Mutating a minibinder against small heat shock protein OV25-1

The target was the sHSP domain of small heat shock protein OV25-1 from Onchocerca volvulus.

Target sequence: LNECNIGNTLGEVINEKDKFAVRADVSHFHPKELSVSVRDRELVIEGHHKERADSAGHGSIERHFIRKYVLPEEVQPDTIESHLSDKGVLTICANKTAVGTTASRNIPIRAS

Starting binder sequence: RIRVRIRIRFRVRNRGRVRLRIRKIYVRMLPNGVIEWEIEFIIETDNDDDDEYEVDLEAELIQ

The predicted pose of the binder on its target:
């Protein structure tokens, strides 16, 4: 219902008996440059940012970030939600219960 | 012990100068069997021609 992280200020991954959550610092990316998806119990977080290398418009710099988590069987993929904070912290949470399997699903990023 | 094979296919259509820098790569097993891996890389180009390039990045967990 509320926050995905419970009493956790330093934890990157929360894996409790009924709850799963991860936090990622993605402050270098705008929300539209980020993608969260799940396929075959793999949670994938991607960031892709491109900018000009200098003010004269010569050259470019592209930053790519990919992080994957292999989810435990107890995680329900249909319950995965994604929230991005104003400070650039991406929180992804899900419920854990009986196994439900789907192929691939795009997970919308919500501003909070 | 966990191993991940990471394959990067980098293809440039215009032969401008393109550099690929890998900034971070790791694989770890977290408590309770969650496997986490990450790669971060930067691509820099030196000219303002419409350089086209493709980067195919595959990561495969090797048990």
């Amino acid at each position: 219902l509320n926050e995905c992280n419970i009493g956790n200020t330093l934890g990157e991954v929360i894996n409790e008996k009924d709850k799963f959550a991860v936090r990622a610092d993605v402050s270098h990316f705008h929300p539209k440059e980020l993608s969260v998806s799940v396929r075959d119990r793999e949670l994938v977080i991607e960031g892709h940012h491109k900018e000009r290398a200098d003010s004269a418009g010569h050259g470019s710099i592209e930053r790519h970030f990919i992080r994957k988590y292999v989810l435990p069987e107890e995680v329900q993929p249909d319950t995965i939600e994604s929230h991005l904070s104003d400070k650039g912290v991406l929180t992804i949470c899900a419920n854990k219960t009986a196994v439900g399997t789907t192929a691939s699903r795009n997970i919308p990023i919500r501003a909070s | 012990r966990i191993r991940v094979r990471i394959r990067i296919r980098f293809r440039v259509r215009n032969r401008g100068r393109v550099r690929l820098r890998i900034r971070k790569i790791y694989v770890r097993m977290l408590p309770n069997g969650v496997i986490e891996w990450e790669i971060e890389f930067i691509i820099e180009t030196d000219n303002d021609d419409d350089d086209e390039y493709e980067v195919d990045l595959e990561a495969e967990l090797i048990q």

All structures and binding outcomes described here were predicted by computation, and none was measured.

The first mutant combined L30I, I39L and I43Y. Binder L30 had rested against target V13, while binder I39 and I43 had made backbone hydrogen bonds to target I66 and E62. Versus the starting design, which served as the baseline, this variant was predicted to be a far weaker binder. It could not be placed reliably on the target, so no contacts explained the loss, and the mutations were dropped.

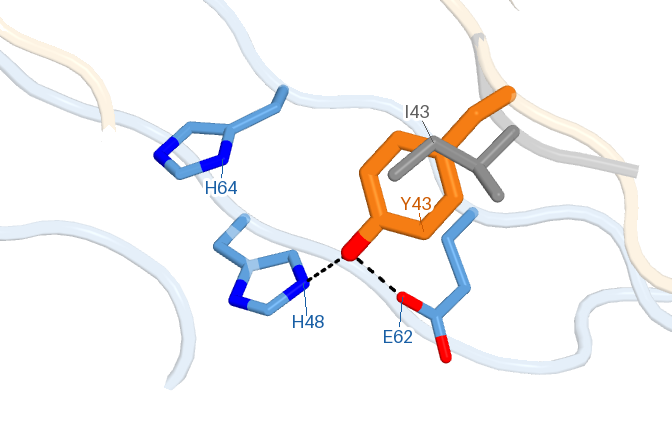
Binder mutation I43Y, with the old side chain in gray, the new one in orange, and target H48, E62 and H64 in blue. Dashes in these pictures mark polar contacts in a single prediction; some don't hold up in repeat predictions, and the text doesn't count them.

The next mutant paired I43Y with N32H, in a binder loop that had touched target N15. In our computational screen, the pair was predicted to weaken binding. Again no dependable pose emerged, and the baseline stayed. The shared I43Y suggested that a bulky ring fitted poorly there, although it was never tested alone.

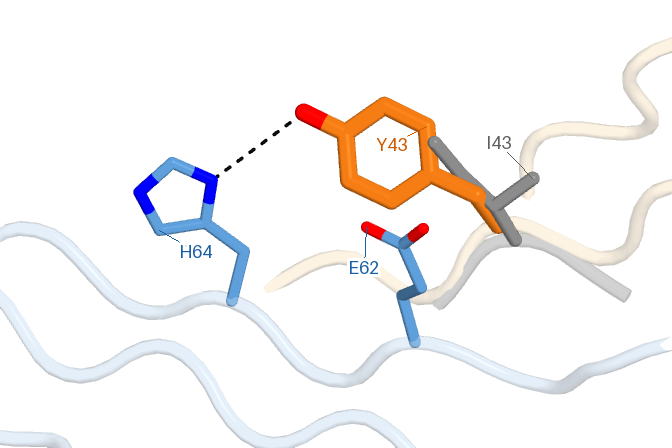
Binder mutation I43Y with target E62 and H64.

V34R, F41L and T45S came next. Binder V34 had nestled against target N15, F20 and P72, binder F41 lay against target H64, and binder T45 hydrogen-bonded to target S60. For this trio, predicted binding was lower. The discarded mutant had no clear docking position, possibly because charged arginine did not suit valine's largely nonpolar surroundings.

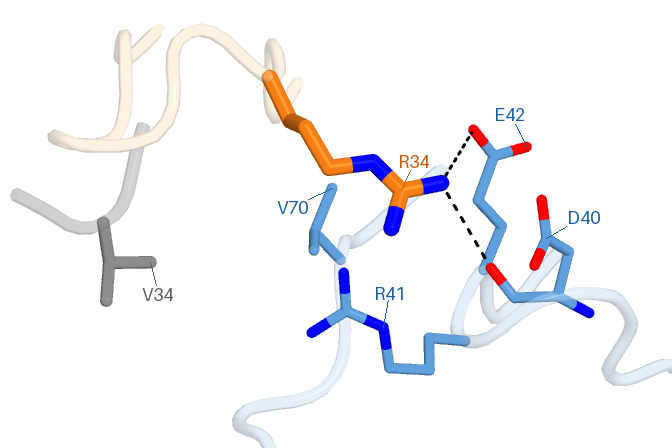
Binder mutation V34R, with the old binder overlaid on the new pose and target D40, R41, E42 and V70 drawn.

V34W and F41N replaced the same valine beside target F20 and the same ring on target H64. Versus the baseline, this variant was modelled as the weaker binder. Its placement was uncertain, and it was set aside. Tryptophan may have been too large, or asparagine, a poor strand former, may have unsettled the binder's third strand.

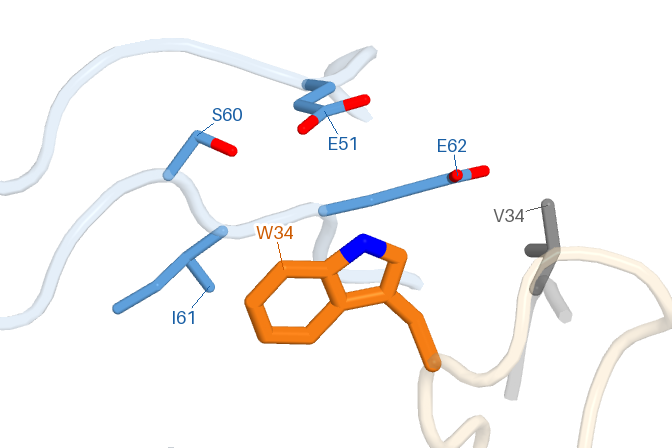
Binder mutation V34W, with the old binder overlaid on the new pose and target E51, S60, I61 and E62 drawn.

Another mutant joined V34W to L30M and I35N. Binder L30 had touched target V13, and binder I35 had met target V70 through both backbone bonding and packing. The screen predicted that these mutations would weaken binding greatly. No trustworthy pose resulted, and none was kept. Every mutant lacking binder V34 had fared worse, hinting that a compact nonpolar residue belonged there.

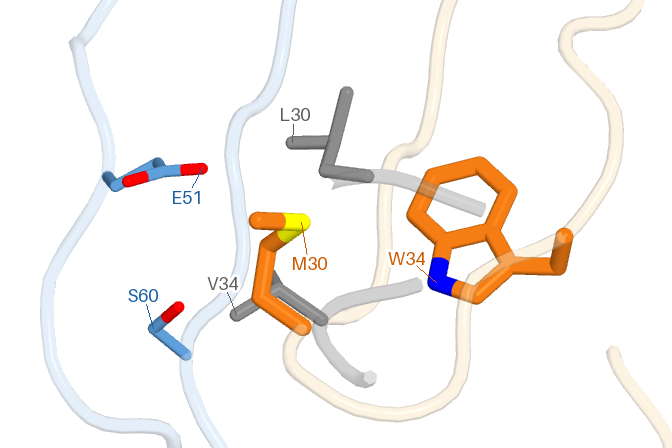
Binder mutations L30M and V34W, with the old binder overlaid on the new pose and target E51 and S60 drawn.

N32Q, I35M and E38M were then combined. Binder N32 had touched target N15, binder I35 target V70, and binder E38 target F65 and R67, forming a salt bridge with the arginine. For this set, predicted binding was higher, and it became the baseline. Binder Q32 hydrogen-bonded to the backbone of target V13 and, through its own backbone, to target N15. Both methionines preserved the earlier packing, though the salt bridge was gone. Glutamine's longer reach was a plausible cause, but its share could not be separated.

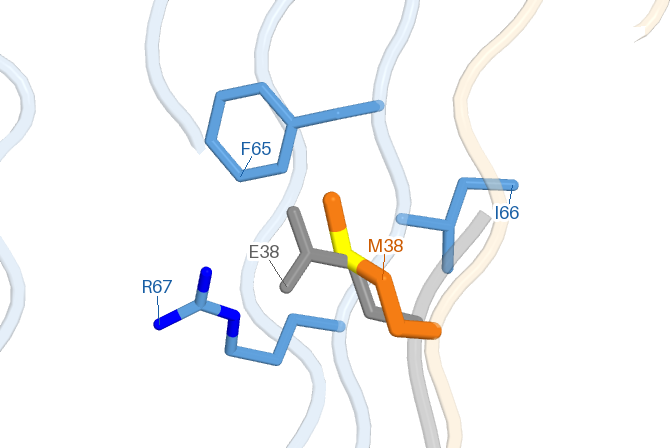
Binder mutation E38M with target F65, I66 and R67.

D46Y and D51Y replaced two binder aspartates, the first grazing target H58 and G59 from a loop, the second in the fourth strand without a lasting contact. Versus the baseline, this variant was predicted to bind about equally well, and it was not adopted. Binder Y46 remained peripheral, while binder Y51 lay against target E62 and hydrogen-bonded to it. An added contact evidently did not guarantee a gain.

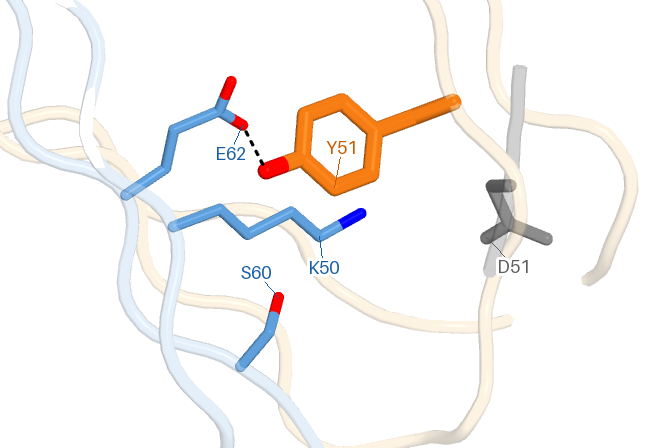
Binder mutation D51Y with target K50, S60 and E62.

The following mutant carried M38S, E40D and D50E. Binder M38 had leaned on target F65 and R67, binder E40 on target F65, and binder D50 had formed a salt bridge with target K50. In the screen, these were predicted to leave binding about unchanged, so the baseline held. Binder S38 hydrogen-bonded to target R67, while the other two positions largely lost contact. A new salt bridge from binder D48 to target R52 may have compensated.

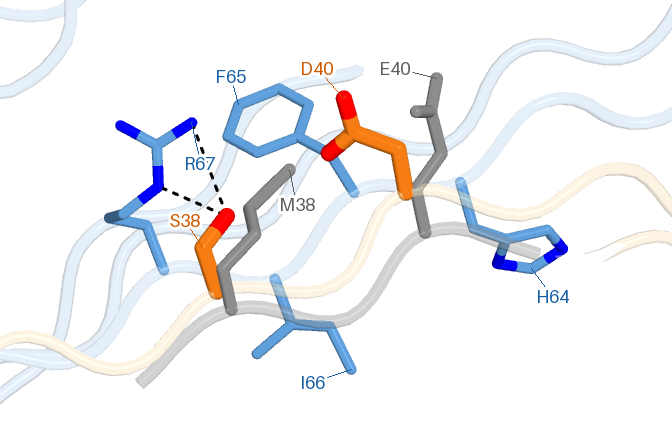
Binder mutations M38S and E40D with target H64, F65, I66 and R67.

W37Y and I39L altered third-strand residues that had packed against target K68 and I66, respectively. For this pair, predicted binding was roughly steady, and the baseline remained. Both backbone bonds survived, and binder Y37 still covered target K68, although binder L39 no longer packed against target I66. The preserved strand pairing probably made these conservative swaps tolerable.

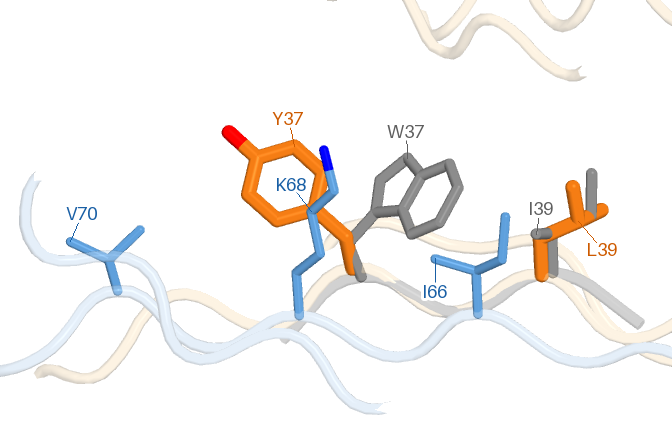
Binder mutations W37Y and I39L with target I66, K68 and V70.

W37Y and D51Y were retried alongside the reversion M38E. Binder W37 had lain on target K68 and binder M38 on target F65 and R67, while binder D51 had no steady partner. Versus the baseline, this variant was predicted to be the stronger binder and replaced it. Binder Y37 hydrogen-bonded to target E42, binder Y51 did so to target E62, and binder E38 regained its salt bridge with target R67. Hydroxyl donors suit such acidic partners, but both tyrosines had appeared in neutral mutants, so the benefit may have depended on the combination.

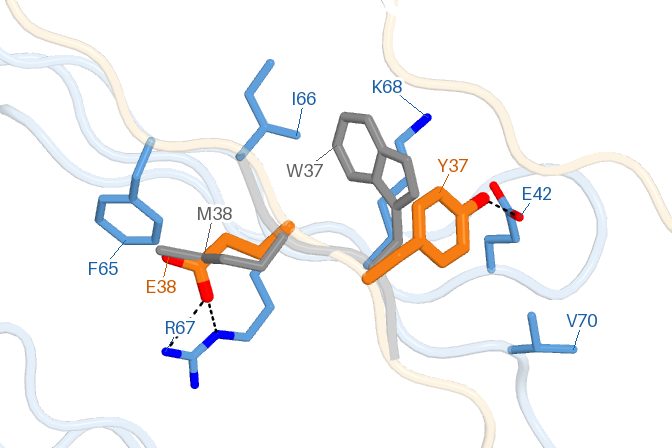
Binder mutations W37Y and M38E with target E42, F65, R67 and K68.

K24R, I39V and F41Y followed. Binder K24 had sat near the similarly charged target R67, binder I39 paired with the backbone of target I66, and binder F41 paired and packed with target H64. Our screen predicted weaker binding, and the mutant was dropped. Binder R24 made no lasting contact, while binder V39 and Y41 kept the old ones. Losses elsewhere, including the hydrogen bond from binder Y53 to target H48, may have mattered, but the cause was unclear.

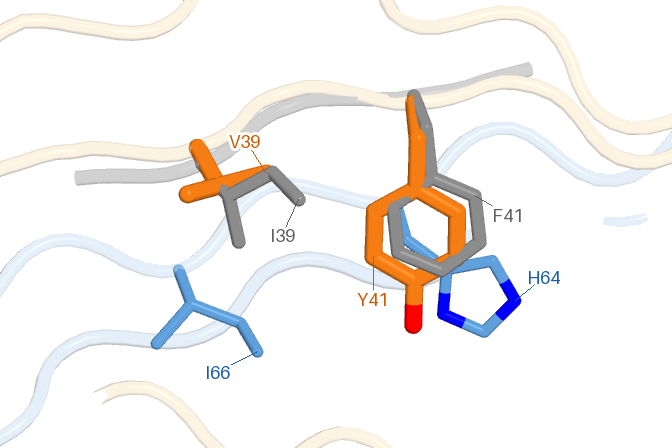
Binder mutations F41Y and I39V with target H64 and I66.

T45S was next paired with E58S. Binder T45 had hydrogen-bonded to target S60, and binder E58 had lain near another acid, target E42. For these mutations, predicted binding was higher, and both were carried forward. Binder S45 still bonded to target S60, while binder S58 had no steady partner. Relief of charge repulsion seemed the likeliest reason, though neither mutation was tested alone.

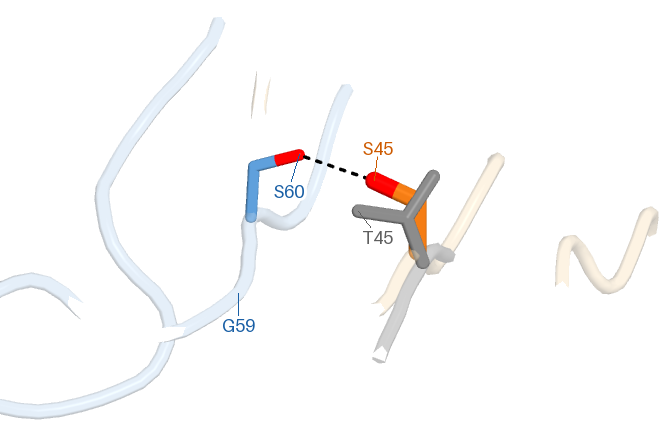
Binder mutation T45S with target G59 and S60.

L30Y and the reversion M35I changed the binder residues resting on target V13 and V70, respectively. Versus the baseline, this variant was predicted to bind slightly more strongly, and it was adopted. Binder Y30 kept the contact with target V13 and added a hydrogen bond to target E12, while binder I35 behaved as methionine had. The added hydroxyl may have supplied the small gain.

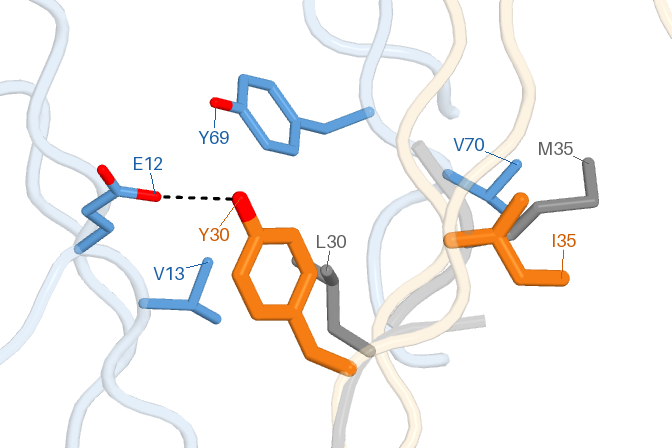
Binder mutations M35I and L30Y with target E12, V13, Y69 and V70.

Another mutant combined E38Y, D48Q and L57T. Binder E38 and D48 had formed salt bridges with target R67 and R52, and binder L57 had packed against target I66 and K68. In the screen, the set was predicted to weaken binding and was not kept. Binder Y38 lay on target F65 and R67, binder Q48 touched target K50, R52 and S60, and binder T57 hydrogen-bonded to target K68. These contacts apparently did not repay the loss of the original salt bridges and leucine's packing.

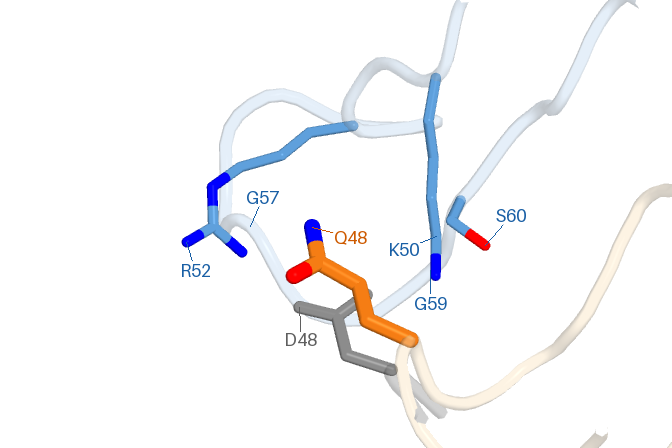
Binder mutation D48Q with target K50, R52, G57, G59 and S60.

I43T and L57S put small polar residues where binder I43 had paired with target E62 and binder L57 had covered target I66 and K68. For this pair, predicted binding was far lower, and the baseline stood. Binder T43 gained a hydrogen bond to target H64, and binder S57 made one to target K68. As with L57T, the leucine's packing vanished, suggesting that polar bonds were a poor substitute for nonpolar contact there.

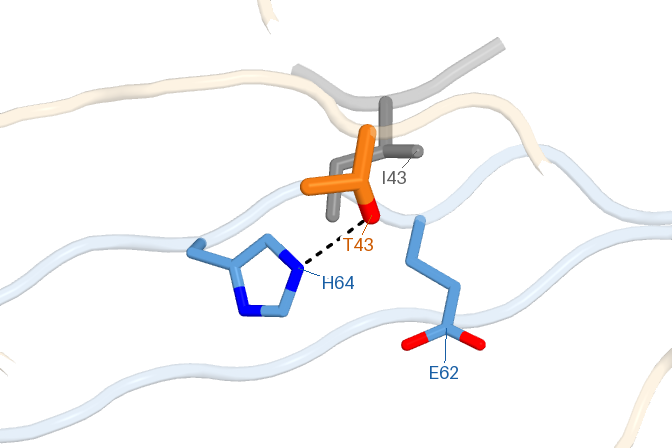
Binder mutation I43T with target E62 and H64.

The best design overall carried L30Y, N32Q, W37Y, T45S, D51Y and E58S. It had a confidently modelled interface and was predicted to bind far better than the start.

Final binder sequence: RIRVRIRIRFRVRNRGRVRLRIRKIYVRMYPQGVIEYEIEFIIESDNDDDYEYEVDLSAELIQ

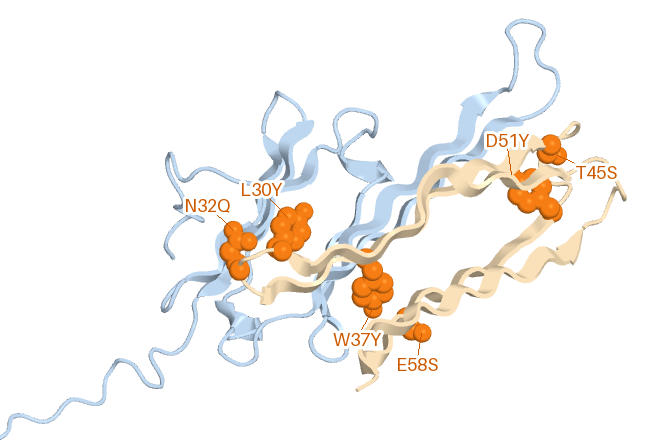
The whole final complex, with the target in pale blue, the binder in pale orange, and side chains that differ from the start as orange spheres.

The predictions favored a binder whose third strand paired backbone to backbone with target S60 through V70, using binder positions 35, 37, 39, 41, 43 and 45. Around that pairing they favored nonpolar side chains: compact binder V34 by target F20, isoleucine or methionine at binder 35, binder F41 on target H64, isoleucine at binder 43, and binder L57 on target I66 and K68. They also favored glutamine at binder 32, tyrosines at binder 30, 37 and 51 facing target E12, E42 and E62, and acids at binder 38 and 48 facing target R67 and R52. Although mutations were always tested in groups, the predictions argued against bulky or charged residues at binder 34, tyrosine or threonine at 43, small polar residues at 57, and an acid at 58 beside target E42.